User: A loop aspartate stands out at this site, with an arginine, a histidine and a proline from the binder gathered around it. The target is an ACT domain-containing protein from unclassified Chloroflexota, and the binder is a nanobody.

Target sequence: MEQTKEFALTLEDRPGTLAKLTDAIAKAGINIEGYCAVPGKDGKGTFRVVTSDPATTKKALESAGFKVQEERDVAVIDADDRPGFLAQILRRLADNELNVGPTYSITQNRIAIGADDFSKLRETLQEVTPTARRK

Starting nanobody: QVQLQESGGGLVQAGGSLRLSCVASGRTSGLYRMVWFRQAPGKERKFVAAINGNRPFYAESVKGRFTISRDNAKNTVHLQMNSLKPEDTAVYYCHSPDRRRFKEYWGKGTQVTVSS

How does the pair fit together?

Expert: That aspartate is the target's Asp53, with residues numbered sequentially along each chain, including the nanobody. The binder's framework and CDR2 cover helical residues such as Ala28, Thr56 and Lys59, while CDR3 reaches the strand running from Glu2 to Thr4. Every structure and outcome here is a computer prediction, not a measurement. Each design is compared with the template, the best one so far.

User: The first design is R33V+P97N+R99D. Binder Arg33, in CDR1, forms a salt bridge with target Asp53 and hydrogen bonds to the backbone of Ala28 and Gly29. In CDR3, Pro97 rests against Asp53, and Arg99 pairs with target Glu33 near Arg110. What happens?

Expert: It scores far below the template, and no reliable complex emerges. Valine cannot reproduce arginine's polar contacts, but any of these substitutions could be responsible.

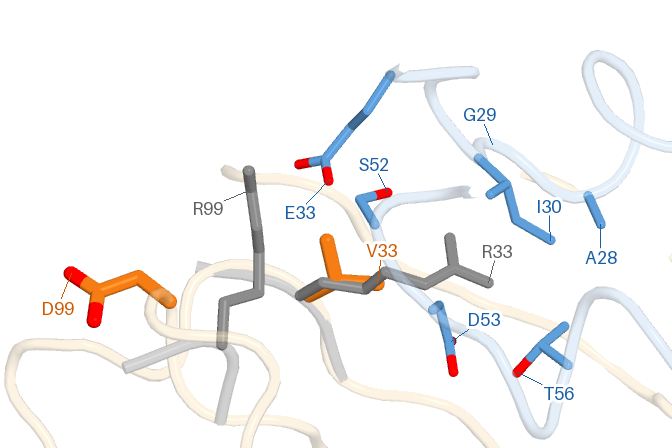
R33V and R99D on the template's pose near target Ala28, Gly29, Glu33 and Asp53, with old side chains gray, new ones orange and target residues blue. Dashes in these pictures mark polar contacts in a single prediction; the description keeps to bonds found in a majority of the models.

User: What about R33I+V35T? Alongside Arg33, this changes binder Val35, which only grazes target Asp53 and Thr56.

Expert: This ranks far lower, with no dependable binding geometry. Isoleucine lacks the charge to pair with Asp53, and threonine makes position 35 more polar. Their effects cannot be separated.

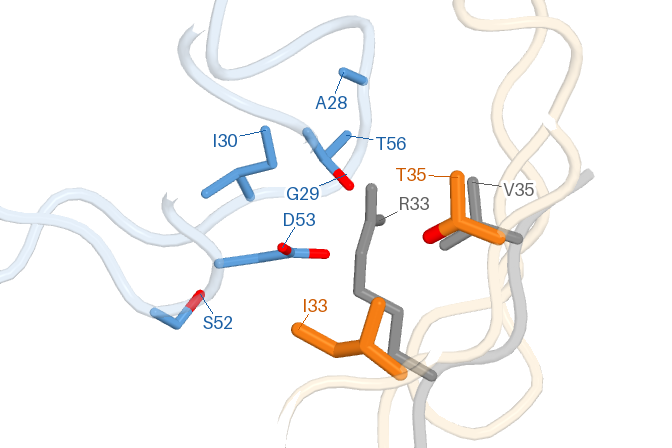
R33I and V35T with target Ala28, Gly29, Asp53 and Thr56.

User: And V35N alone, at that same lightly touching position?

Expert: Predicted binding is greatly reduced, and the nanobody's placement is uncertain. Valine's faint contacts do not explain so large a drop. It may support neighboring binder side chains in a way that polar asparagine cannot.

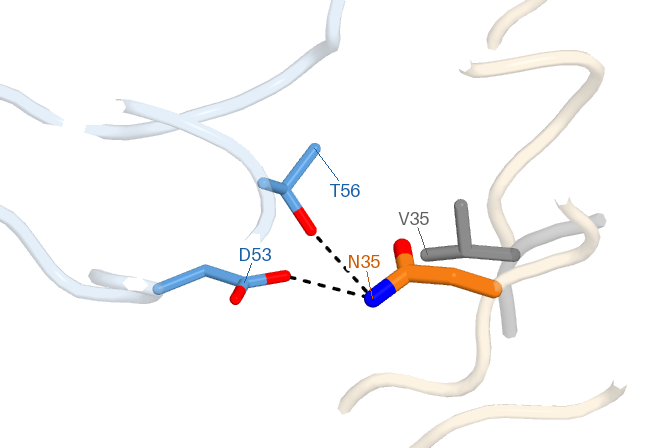
V35N beside target Asp53 and Thr56.

User: How does R33H fare, with histidine replacing the arginine that links target Asp53 to the Ala28 and Gly29 backbone?

Expert: It is expected to hurt badly, and no convincing arrangement appears. Here the substitution at position 33 stands alone. Histidine is shorter and mostly neutral, so it probably cannot supply both the salt bridge and the backbone hydrogen bonds.

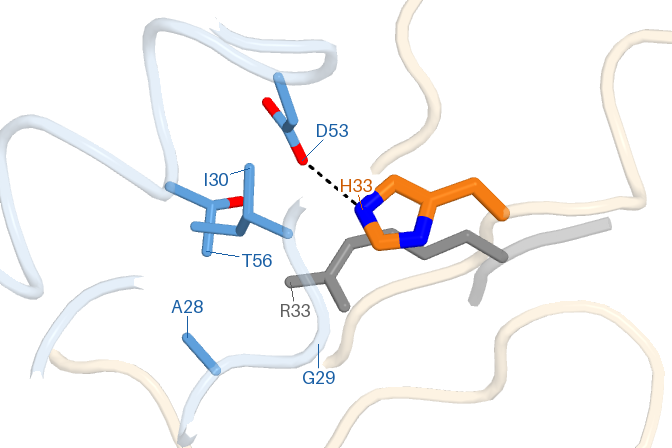
R33H with target Ala28, Gly29 and Asp53.

User: Next is F102Y+E104S in CDR3. Phe102 lies against target Glu2, Gln3 and Thr4, and Glu104 against Ala55.

Expert: The design scores above the template and replaces it. Tyr102 stays against Gln3 and Thr4, while Ser104 only brushes Ala55. No added contact explains the gain. Removing a negative charge near an acidic surface might contribute, but neither substitution can take the credit alone.

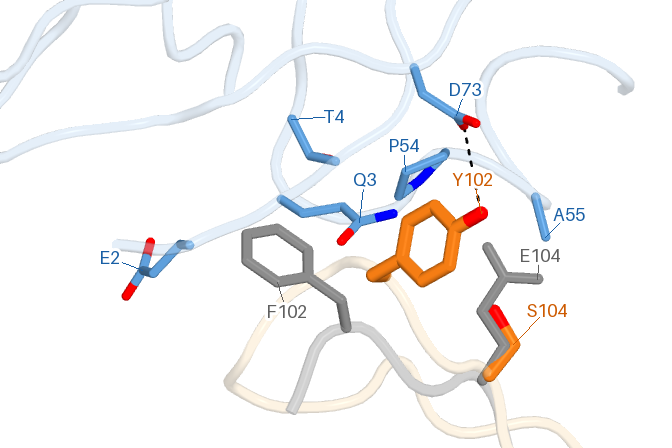
F102Y and E104S with target Glu2, Gln3, Thr4 and Ala55.

User: What does R101T do? Binder Arg101 makes only glancing contact with target Glu2.

Expert: Predicted binding is improved, so Thr101 joins Tyr102 and Ser104 in the template. Threonine settles against Glu2, and Tyr102 now touches and hydrogen bonds to target Glu33. The compact, branched side chain may seat the loop better, whereas arginine was making no salt bridge despite the nearby acid.

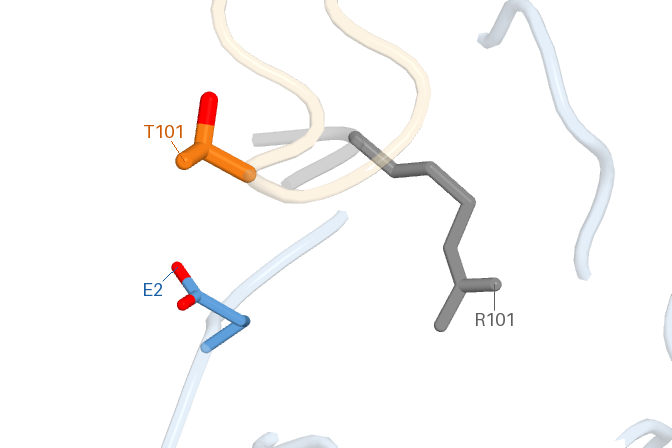
R101T beside target Glu2, with the previous binder laid onto the new pose.

User: Consider R100K+Y102V. Binder Arg100 skims target Glu2. In this template, Tyr102 contacts Glu2, Gln3, Thr4 and Val76, and hydrogen bonds to Glu33 and Arg110.

Expert: That ranks far worse. Lys100 finds no lasting partner, Val102 keeps only Gln3 and Thr4, and Thr101 loses its fit against Glu2. Losing tyrosine's reach and hydroxyl is the likelier cause, though lysine may contribute.

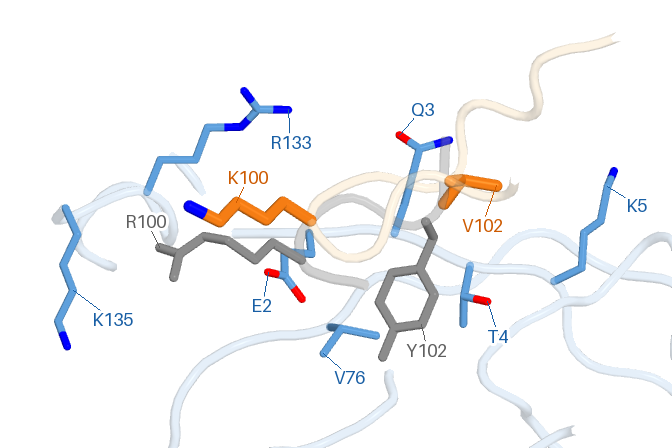
Y102V and R100K with target Glu2, Gln3, Thr4 and Val76.

User: What if P97E replaces the binder proline resting against target Asp53?

Expert: The result falls far below the template. Glu97 touches target Pro54 but brings its negative charge close to Asp53, and Thr101 no longer sits snugly on Glu2. Charge repulsion is a plausible reason, and losing proline's rigidity may also unsettle CDR3.

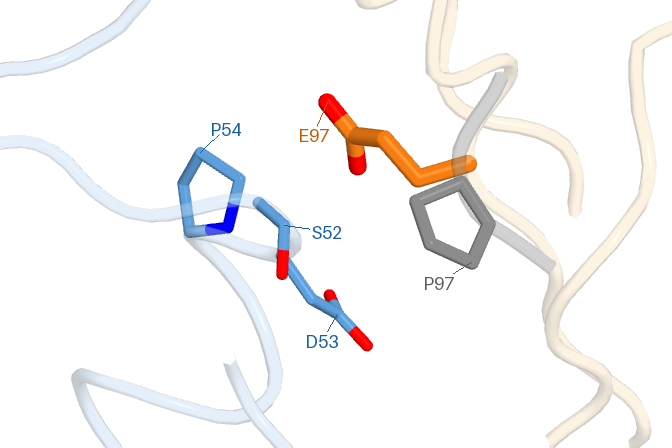
P97E with target Ser52, Asp53 and Pro54.

User: How about R33I+T101R+Y102F? These replace the arginine at target Asp53, the threonine at Glu2, and the tyrosine bonded to Glu33 and Arg110.

Expert: The combination ranks far lower and yields no trustworthy complex. It removes the groups behind the Asp53 salt bridge and the tyrosine hydrogen bonds, and it reverses the favorable R101T. Each could matter.

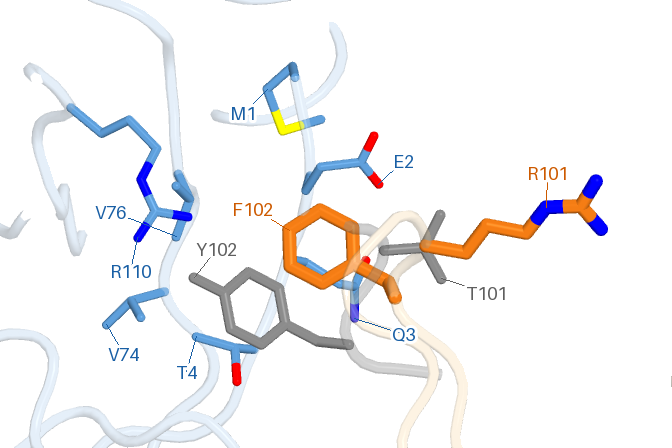
Y102F and T101R on the template's pose near target Glu2, Gln3, Thr4, Val76 and Arg110.

User: And R33G+R100Y, changing Arg33 at target Asp53, Ala28 and Gly29, and Arg100 at the edge of Glu2?

Expert: It ranks worse, though less severely than the other designs lacking Arg33. Gly33 makes no persistent contact, and Tyr100 only grazes Glu2. Binder Tyr32 now meets target Asn31 and Ser52, and Phe57 reaches Lys27, while Phe47 loses Thr56. The room left by glycine may permit a rearrangement that partly offsets the missing arginine.

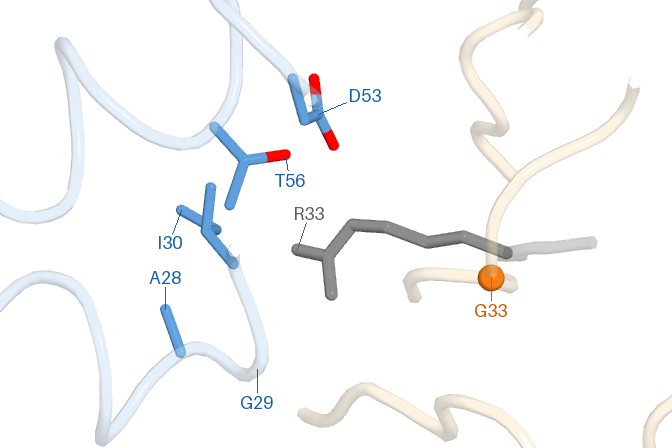
R33G with target Ala28, Gly29 and Asp53.

User: What comes of P97L+Y102F? Pro97 touches target Asp53, and Tyr102 bonds to Glu33 and Arg110.

Expert: Predicted binding is sharply reduced, and the docking is unresolved. Leucine is uncharged, so repulsion cannot explain this case. A changed loop shape, the missing hydroxyl, or both might.

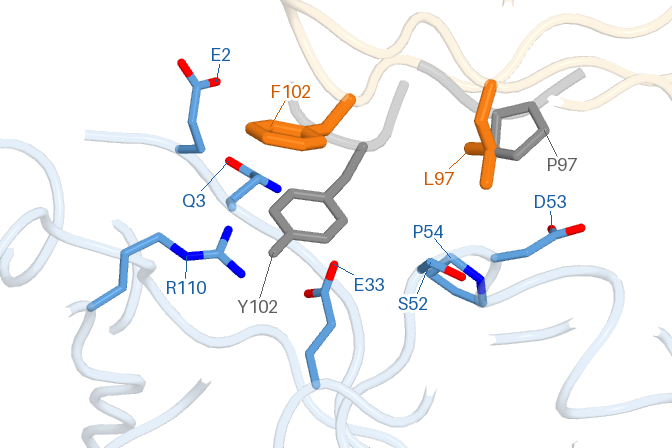
Y102F and P97L on the template's pose near target Glu33, Asp53, Pro54 and Arg110.

User: Then T101K+Y102F, replacing the threonine against target Glu2 along with that same tyrosine?

Expert: It scores far below the template. Lys101 hardly reaches Glu2. Phe102 still contacts Glu2, Gln3, Thr4, Val76 and Arg110, but the hydrogen bonds are gone. This suggests that the hydroxyl matters, although lysine may simply fit as loosely as arginine did at position 101.

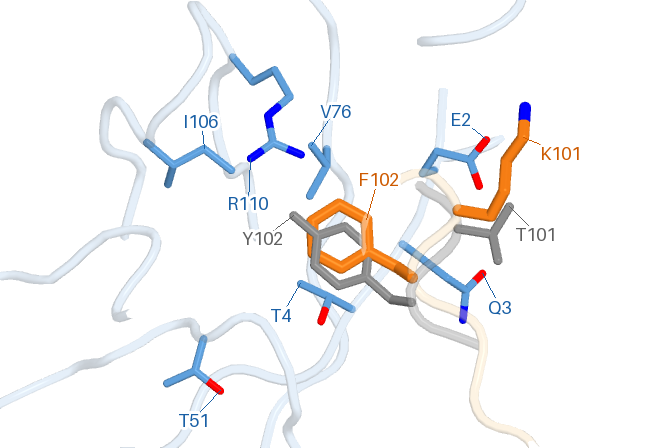
Y102F and T101K with target Glu2, Gln3, Thr4, Val76 and Arg110.

User: In CDR2, what about A50N+N52E? Binder Ala50 lightly touches target Ala28, and Asn52 hydrogen bonds to the Gly29 backbone.

Expert: The pair is expected to hurt considerably. Asn50 takes over the bond to Gly29, and Glu52 bonds to target Asn31 and Ser52, but the nanobody shifts. Binder Arg33 loses its bond to Ala28, and framework residues Phe37 and Glu44 lose their contact and salt bridge, respectively, with target Lys59. The larger side chains seem to gain local bonds at the expense of the wider fit.

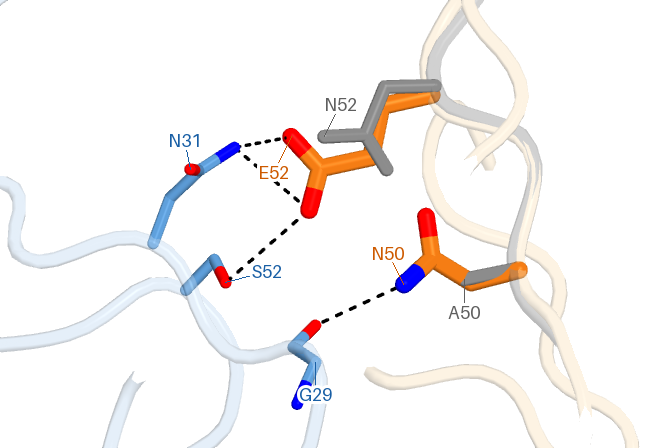
N52E and A50N with target Gly29, Asn31 and Ser52, with the previous binder laid onto the new pose.

User: What does G53S do? The binder's Gly53, in CDR2, has no regular contact with the target.

Expert: Predicted binding is essentially unchanged, and the template stays. Serine makes no lasting contact either, which fits a position outside the interface.

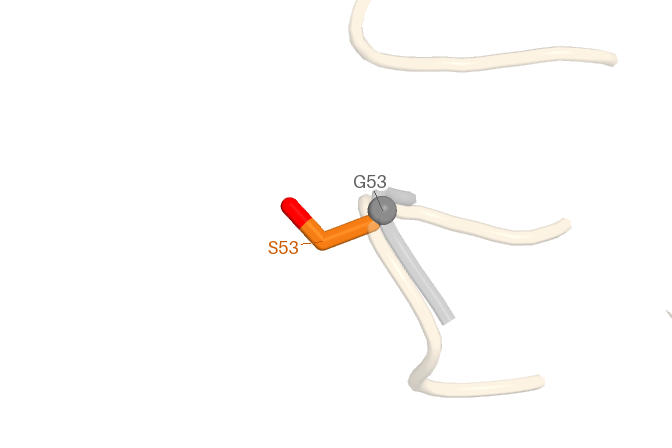
G53S, with no target residue close enough to draw.

User: And Y32D+G53S+N54G? In the template, none of binder Tyr32, Gly53 and Asn54 consistently touches the target.

Expert: This ranks higher and becomes the template. The new residues also stay clear of the target, so contacts do not explain the gain. Since G53S alone makes little difference, the cause probably involves Y32D, N54G or the combination, perhaps through the shapes of CDR1 and CDR2.

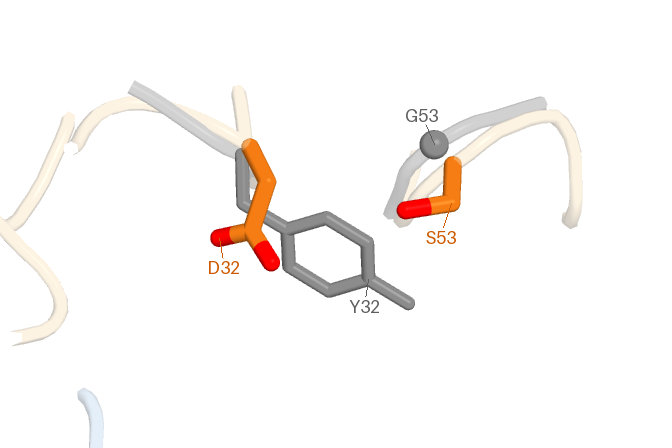
Y32D and G53S, with no target residue close enough to draw.

User: Which design is best overall?

Expert: The one carrying Y32D+G53S+N54G+R101T+F102Y+E104S. It scores far above the starting nanobody, and its interface is predicted with confidence.

Final nanobody: QVQLQESGGGLVQAGGSLRLSCVASGRTSGLDRMVWFRQAPGKERKFVAAINSGRPFYAESVKGRFTISRDNAKNTVHLQMNSLKPEDTAVYYCHSPDRRTYKSYWGKGTQVTVSS

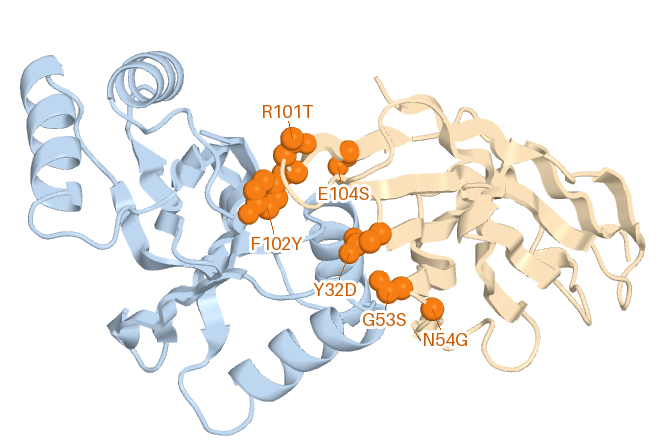
The final complex, with the target pale blue, the binder pale orange and side chains that differ from the start as orange spheres.

User: What does this target want from a binder?

Expert: Around target Asp53, the predictions favor arginine at binder position 33, long and charged enough to pair with the aspartate while bonding to the Ala28 and Gly29 backbone. His95 adds a hydrogen bond to Asp53, with Pro97 resting alongside and Val35 retained nearby.

Along the target's strands, they favor a compact threonine at 101 against Glu2, and tyrosine at 102, whose ring meets Thr4 and Val76 and whose hydroxyl can reach Glu33 and Arg110. The support for tyrosine comes only from combined substitutions.

Over the helices and the Gly29 loop, the best design keeps aromatic Phe37, Phe47 and Phe57, the salt bridge from Glu44 to target Lys59, and the backbone bond from Asn52. These contacts persist, but none is tested alone.

The predictions argue against shortening or neutralizing Arg33, putting asparagine at 35, placing an acid at 97 beside Asp53, using long basic side chains at 101, or enlarging positions 50 and 52 together.